# Designing a minibinder for a Legionella TIGR02444 family protein

Target, a TIGR02444 family protein from Legionella: MTTPLDNPFWQFSNHLYRNPQVKTICLTLQNQWQYNVNLLLFCAWLSQTKRLIRFKDMRSAVDLVTEQQSRLTEPLRCARQYLAALPADVAIKANYELVLQLELLSESLQQDSLYRAFKDKPQAASIDVKQQNLLYLNWLTDAMNQSPEEAIQHLFLDLICFQCP

Starting binder: MPSDEEQIEIIRILIGLVKALIYLLRKLLREYLAENANDDDGDSEDYEDARRNSDEQIRRLLETLEEFEERLERLEEQLEELEEEEEQ

Structure prediction before any mutation:
């Protein structure tokens, strides 16, 4: 499927998500603690591109995508999963392919919103990328009102390691 | 296998989601068109490159909208057929 919303963040995210360890950790965070994978990858993109933001900017990023996630992307994912569990016939396969296209487009809409809102944030000449990524991930946790847990921190540390070989 | 009632419910959900997505894509398209209309007439090659990139994105959005509007129409036809069979 071709997305009309291709941008550097979308390209970064697709490249990073090919790593099966990154994918597994992101899905664990999503399934057990309801993290938005787009926001997890956003923290990595900000830190690797050396973009400096404030905590209130992280809250804005969460607010920017929360409605799309809950009203569009999550229902599409549920519909795709339901169709995938049914015995395949021509109609079910066609509807599955449509829902998959819609789900991918909905993900790219979230990333387009984040990219356009944050592409012009100031960039530092040098930063500690891993330390900055962890800071942003902790701010994301706070912005979601998620209680800090040791299991989440361990997953964040692993995620940062697999993202930066 | 899904029953006729389950198939109708699935298609209604898909129609709602496609409509929501079309609405968001049209909103985004209007934003890109507004940016092109409000840009200064840049005489430099840099402005011409930015305009070509924006025009390409607009074309891709129009193509995507056309595809999903066509898919929506087929979903609505399928729903009507299922509802007619259920009544008779």
């Amino acid at each position: 499927m071709t997305t009309p919303l291709d941008n550097p963040f979308w390209q970064f995210s697709n490249h990073l998500y090919r790593n099966p360890q990154v994918k597994t950790i992101c899905l664990t965070l999503q399934n057990q603690w309801q993290y938005n994978v787009n926001l997890l990858l956003f923290c990595a993109w900000l830190s690797q591109t050396k973009r400096l933001i404030r905590f209130k900017d992280m809250r804005s990023a969460v607010d920017l995508v929360t409605e799309q996630q809950s009203r569009l992307t999550e229902p599409l994912r549920c519909a795709r999963q339901y169709l995938a569990a049914l015995p395949a016939d021509v109609a079910i396969k066609a509807n599955y392919e449509l829902v998959l296209q819609l789900e991918l487009l909905s993900e790219s809409l979230q990333q387009d919103s984040l990219y356009r809102a944050f592409k012009d944030k100031p960039q530092a000449a040098s930063i500690d990328v891993k330390q900055q990524n962890l800071l942003y991930l902790n701010w994301l946790t706070d912005a979601m009102n998620q209680s800090p847990e040791e299991a989440i921190q361990h997953l964040f540390l692993d995620l940062i390691c697999f993202q930066c070989p | 296998m899904p029953s006729d009632e389950e198939q109708i419910e699935i298609i209604r959900i898909l129609i709602g989601l496609v409509k929501a997505l079309i609405y968001l894509l049209r909103k985004l398209l209007r934003e890109y068109l507004a940016e092109n209309a409000n840009d200064d007439d840049g005489d430099s090659e840099d402005y011409e490159d930015a305009r070509r990139n924006s025009d390409e994105q607009i074309r891709r959005l129009l193509e995507t909208l056309e595809e999903f509007e066509e898919r929506l129409e087929r979903l609505e036809e399928q729903l009507e057929e299922l509802e007619e069979e259920e009544e008779q």

All structures and outcomes here are computed predictions, and none has been measured in the laboratory.

## Helix 1 near target Asn95 and Tyr82

The first mutant, built on the starting binder as template, is L14H. Leu14, in binder helix 1, rests against target Asn95 and Val99. The variant loses heavily to the template on predicted affinity. It yields no reliable bound structure, so its contacts cannot be read. Plausibly, a polar, flat ring is a poor fit for a spot that suits an aliphatic side chain.

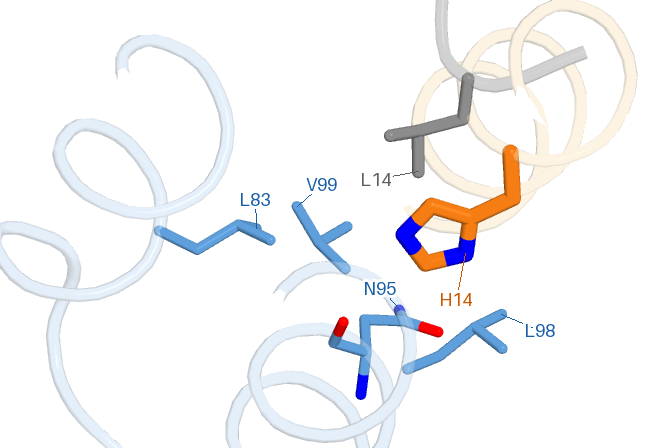
L14H beside target Leu83, Asn95, Leu98 and Val99, with the old side chain gray, the new one orange and target residues blue. These views use one predicted model apiece and draw its polar contacts as dashes; some don't hold up in repeat predictions, and the text doesn't count them.

E6F changes binder Glu6, which only grazes target Tyr82. The modelled association is weaker than in the template. Phe6 lies against target Tyr82 and Leu86, and binder Glu67 gains a hydrogen bond to the backbone of target Met1. However, binder Ile10 leaves target Tyr82 and binder Phe68 leaves target Leu98, so the ring may disrupt more packing than it adds.

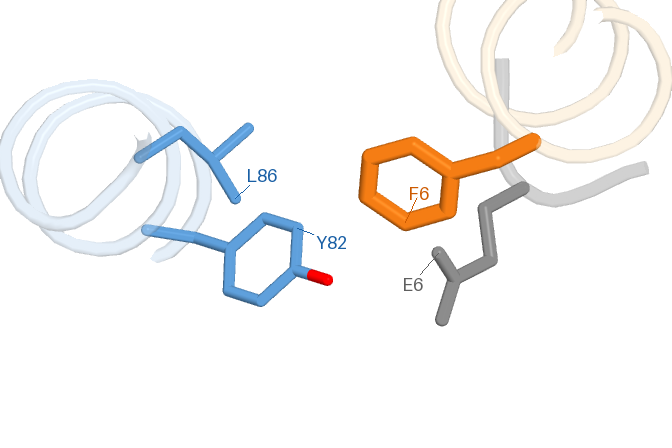
E6F with target Tyr82 and Leu86.

## Helix 2 and the middle of helix 1

L61W enlarges Leu61 of binder helix 2, which sits on target Leu5. The prediction is a poorer binder than the template. Trp61 keeps that contact and also reaches target Pro4, so the contacts do not explain the loss. The indole may simply be the wrong shape for this site.

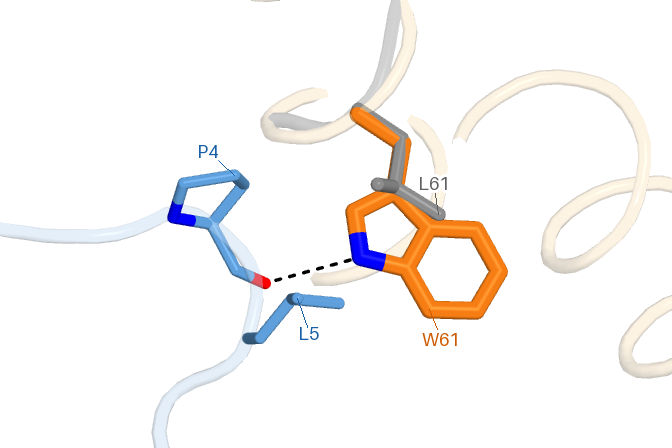
L61W with target Pro4 and Leu5.

R71S shortens Arg71 of binder helix 2, which leans on target Leu98 and hydrogen-bonds to target Gln101. This mutant is predicted to bind more strongly and becomes the template. Ser71 still touches target Leu98, but the hydrogen bond is gone, as are the contacts of binder Leu21 with target Leu105 and binder Phe68 with target Leu98. Lost contacts cannot explain a gain; perhaps holding a long, charged side chain beside a leucine costs more than the hydrogen bond repays.

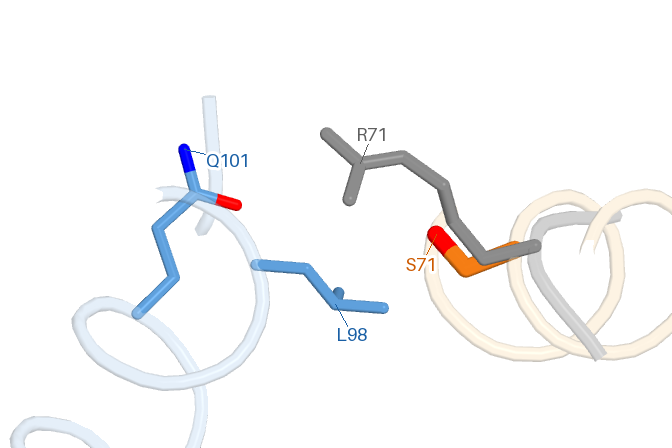
R71S with target Leu98 and Gln101.

L17S alters Leu17, which packs from binder helix 1 against target Pro75 and Leu76. The variant roughly ties with the template on predicted affinity and is not kept. Ser17 touches only target Leu76. Binder Leu21, Leu24 and Leu28 gain packing, while binder Met1, Leu25 and Tyr32 lose contacts, and these shifts may cancel out.

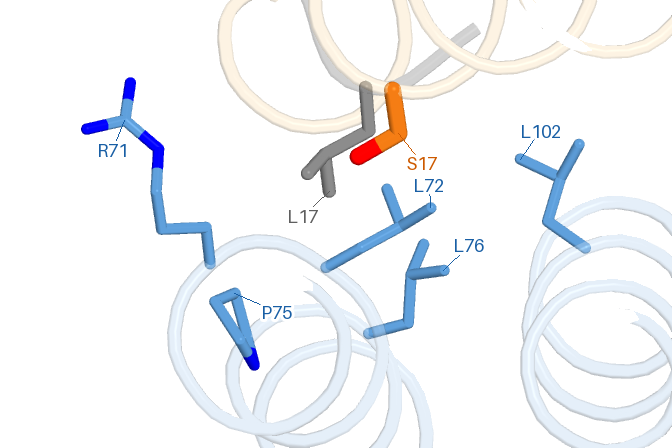
L17S with target Arg71, Leu72, Pro75, Leu76 and Leu102.

L75F makes an aromatic of Leu75, which lies in binder helix 2 against target Leu98. The computed association is far weaker than in the template. Phe75 still meets target Leu98, and the only contact lost is between binder Met1 and target Pro87, which hardly explains so large a drop. A rigid ring may crowd a space that leucine fits.

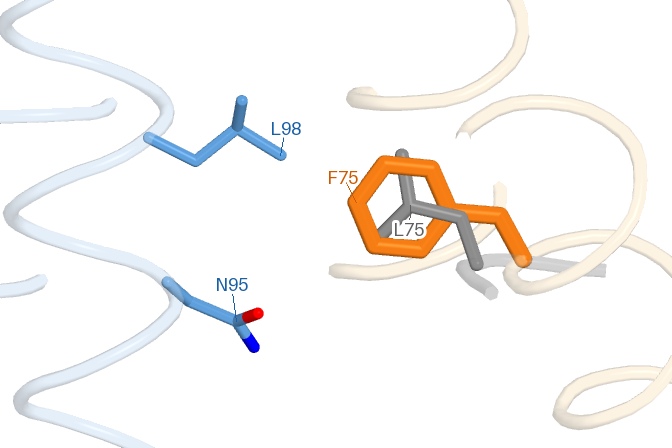
L75F with target Asn95 and Leu98.

## Around target Leu109 and the target's N-terminus

L28H replaces Leu28 of binder helix 1, which only brushes target Leu5, Leu109, Asp112 and Arg116. The mutant is likely a better binder than the template, and it is carried forward. His28 packs against target Leu109 and Asp112 and hydrogen-bonds to Asp112 and Ser113. Binder Leu21, Leu24 and Tyr32 also gain packing, on target Leu105, Gln68 and Asp112 respectively. Histidine probably suits this boundary between nonpolar and polar surface because its ring offers both a face for packing and nitrogens for hydrogen bonding.

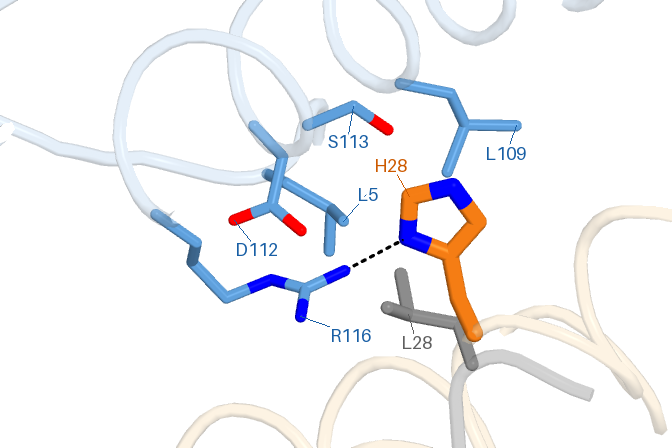
L28H with target Leu5, Leu109, Asp112, Ser113 and Arg116.

L25I swaps binder Leu25, which contacts target Leu105 and Leu109, for its isomer. This binder is expected to hold about as strongly as the template, which stays unchanged. Ile25 retains only the contact with target Leu105, apparently enough for a side chain of the same size and hydrophobicity.

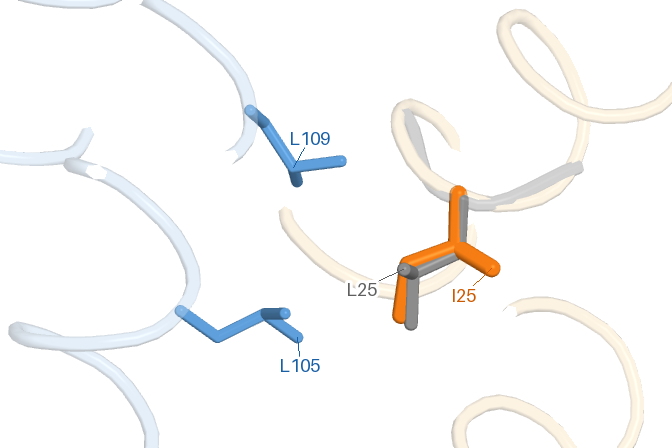
L25I with target Leu105 and Leu109.

R60K changes Arg60 in binder helix 2, which skims target Pro4, Leu5 and Asp6. The variant is about level with the template on predicted affinity and is set aside. Lys60 makes only glancing contact with target Thr3 and Asp6. With the charge preserved and neither residue much engaged, there is probably little to gain or lose.

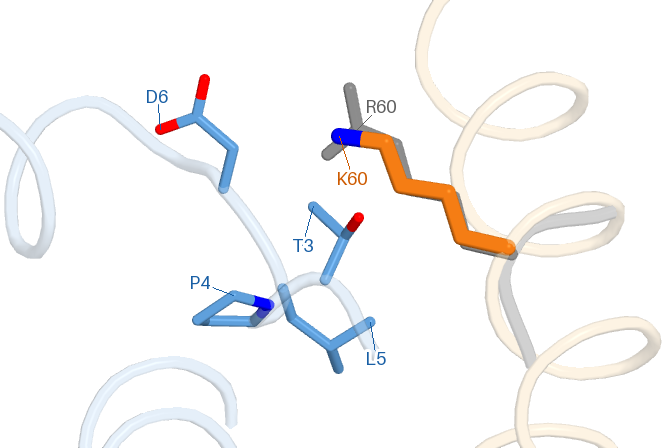
R60K with target Thr3, Pro4, Leu5 and Asp6.

## Along the binding face of helix 1

A20V enlarges binder Ala20, which scarcely reaches target Leu72. The modelled association is about as strong as in the template, and the mutation is not adopted. Val20 now packs against target Leu72, and binder Ile10 reaches target Leu83. Meanwhile binder Leu14 loses target Val99 and binder Leu75 loses target Leu98, so packing seems to be redistributed with no net gain.

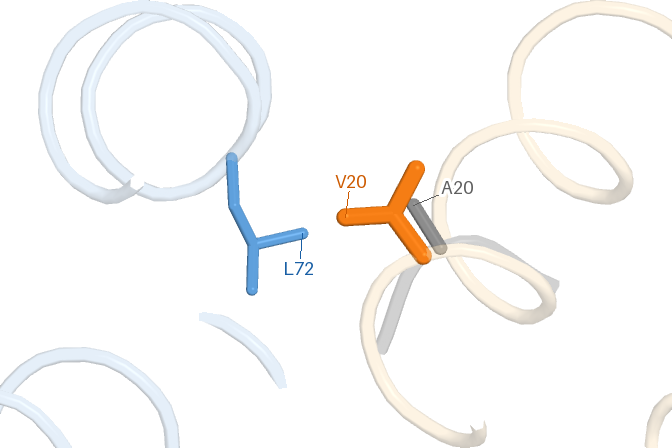
A20V with target Leu72.

I10L moves the branch point of binder Ile10, which rests on target Tyr82. The mutant is likely on par with the template and is not retained. Leu10 contacts both target Tyr82 and Leu83, suggesting that this hydrophobic patch accepts either isomer.

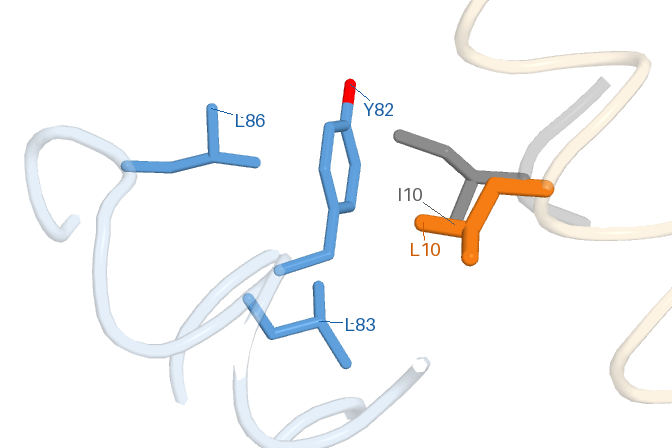
I10L with target Tyr82, Leu83 and Leu86.

L14V trims binder Leu14, the neighbour of target Asn95 and Val99. This mutant is predicted to bind about as strongly as the template, which remains in place. Val14 keeps only the contact with target Val99. Set beside L14H, this suggests that aliphatic character matters more here than exact length.

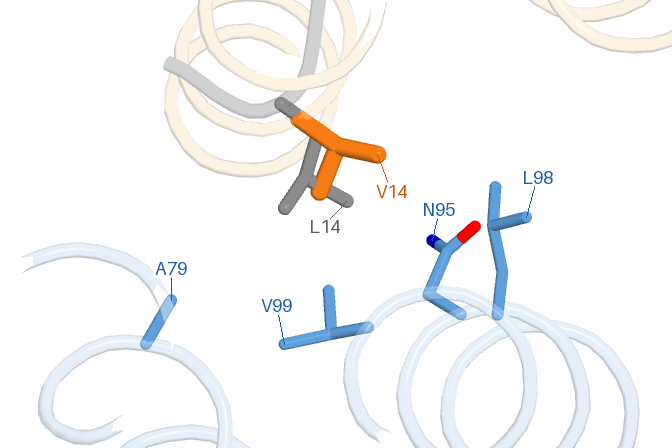
L14V with target Ala79, Asn95, Leu98 and Val99.

E35R reverses the charge of binder Glu35, which forms a salt bridge with target Arg116. The variant loses to the template on predicted affinity. Arg35 makes no lasting contact with the target. The likely cause is electrostatic, since an attractive pair gives way to like charges that repel.

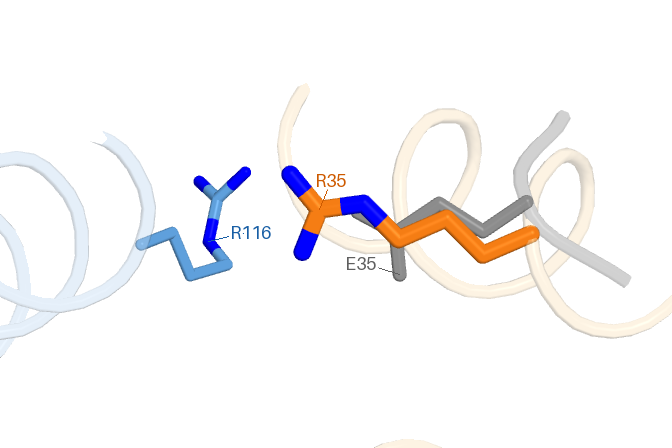
E35R with target Arg116.

L24Y replaces binder Leu24, which lies against target Gln68 and Leu109. The computed association is stronger than in the template, and this mutant takes its place. Tyr24 hydrogen-bonds to target Glu67 and packs against target Gln68 and Leu72. Binder His28 trades its hydrogen bond to target Ser113 for packing, while binder Leu14 and Phe68 lose target Val99 and Leu98 respectively. The gain probably comes from tyrosine's dual nature: its ring covers nonpolar surface while its hydroxyl reaches a carboxylate.

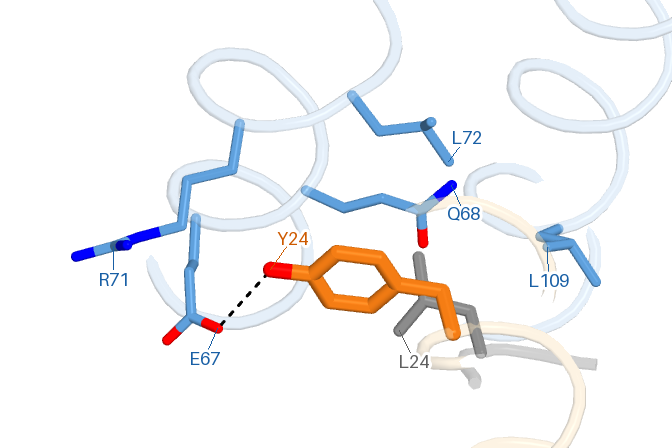
L24Y with target Glu67, Gln68, Arg71, Leu72 and Leu109.

## Helix 2 at target Leu5

L61P substitutes proline for binder Leu61, the partner of target Leu5. The mutant is likely a poorer binder than the template and is dropped. Pro61 hardly reaches target Leu5. Binder Leu21, His28 and Phe68 gain contacts, but binder Leu25 loses target Leu105 and Leu109, and His28 loses target Ser113. Proline lacks a backbone NH and may distort the helix. Together with L61W, this suggests that the site prefers a medium-sized, helix-friendly side chain.

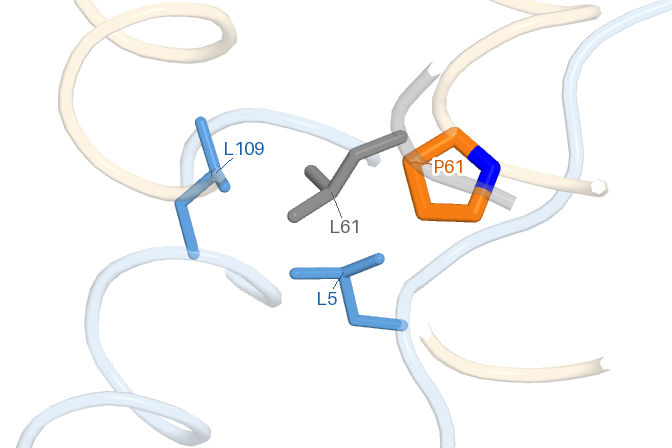
L61P with target Leu5 and Leu109.

## What the target wants from a binder

The best design carries R71S, L28H and L24Y. It is predicted to bind far better than the starting binder, with a confidently modelled interface.

Final binder: MPSDEEQIEIIRILIGLVKALIYYLRKHLREYLAENANDDDGDSEDYEDARRNSDEQIRRLLETLEEFEESLERLEEQLEELEEEEEQ

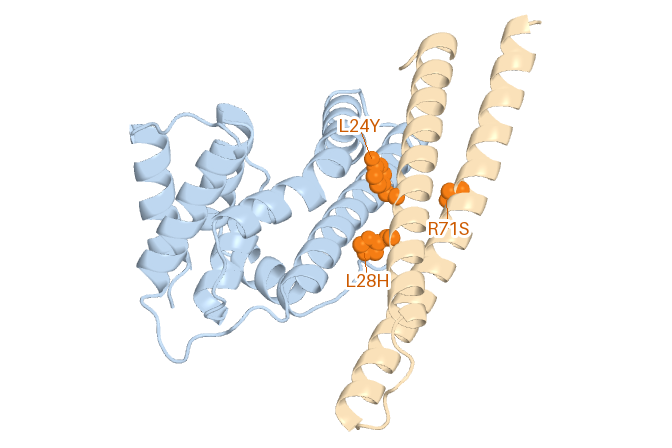
The final complex, with the target pale blue, the binder pale orange and the side chains that differ from the start as orange spheres.

The predictions favor a largely aliphatic stripe on binder helix 1, with positions 10, 14, 17, 21 and 25 covering target Tyr82, Leu83, Asn95, Pro75, Leu76, Leu72, Leu102, Leu105 and Leu109. Similar aliphatic residues are interchangeable at 10, 14 and 25, and position 17 even tolerates serine. Where this stripe meets polar surface, they favor rings that both pack and hydrogen-bond: binder Tyr24 toward target Glu67, and binder His28 toward target Asp112, which binder Tyr32 also engages. Target Arg116 calls for acidic partners, supplied by binder Glu31 and Glu35, although only the latter is tested.

On helix 2, binder Thr64, Glu67 and Phe68 meet the target's N-terminus, and Phe68 also covers target Leu102 and Leu105, though none of these binder residues is varied. The predictions favor leucine at binder positions 61 and 75, and serine over arginine at 71. Above all they disfavor histidine at 14 and phenylalanine at 75, followed by phenylalanine at 6, tryptophan or proline at 61, and a positive charge at 35 facing target Arg116.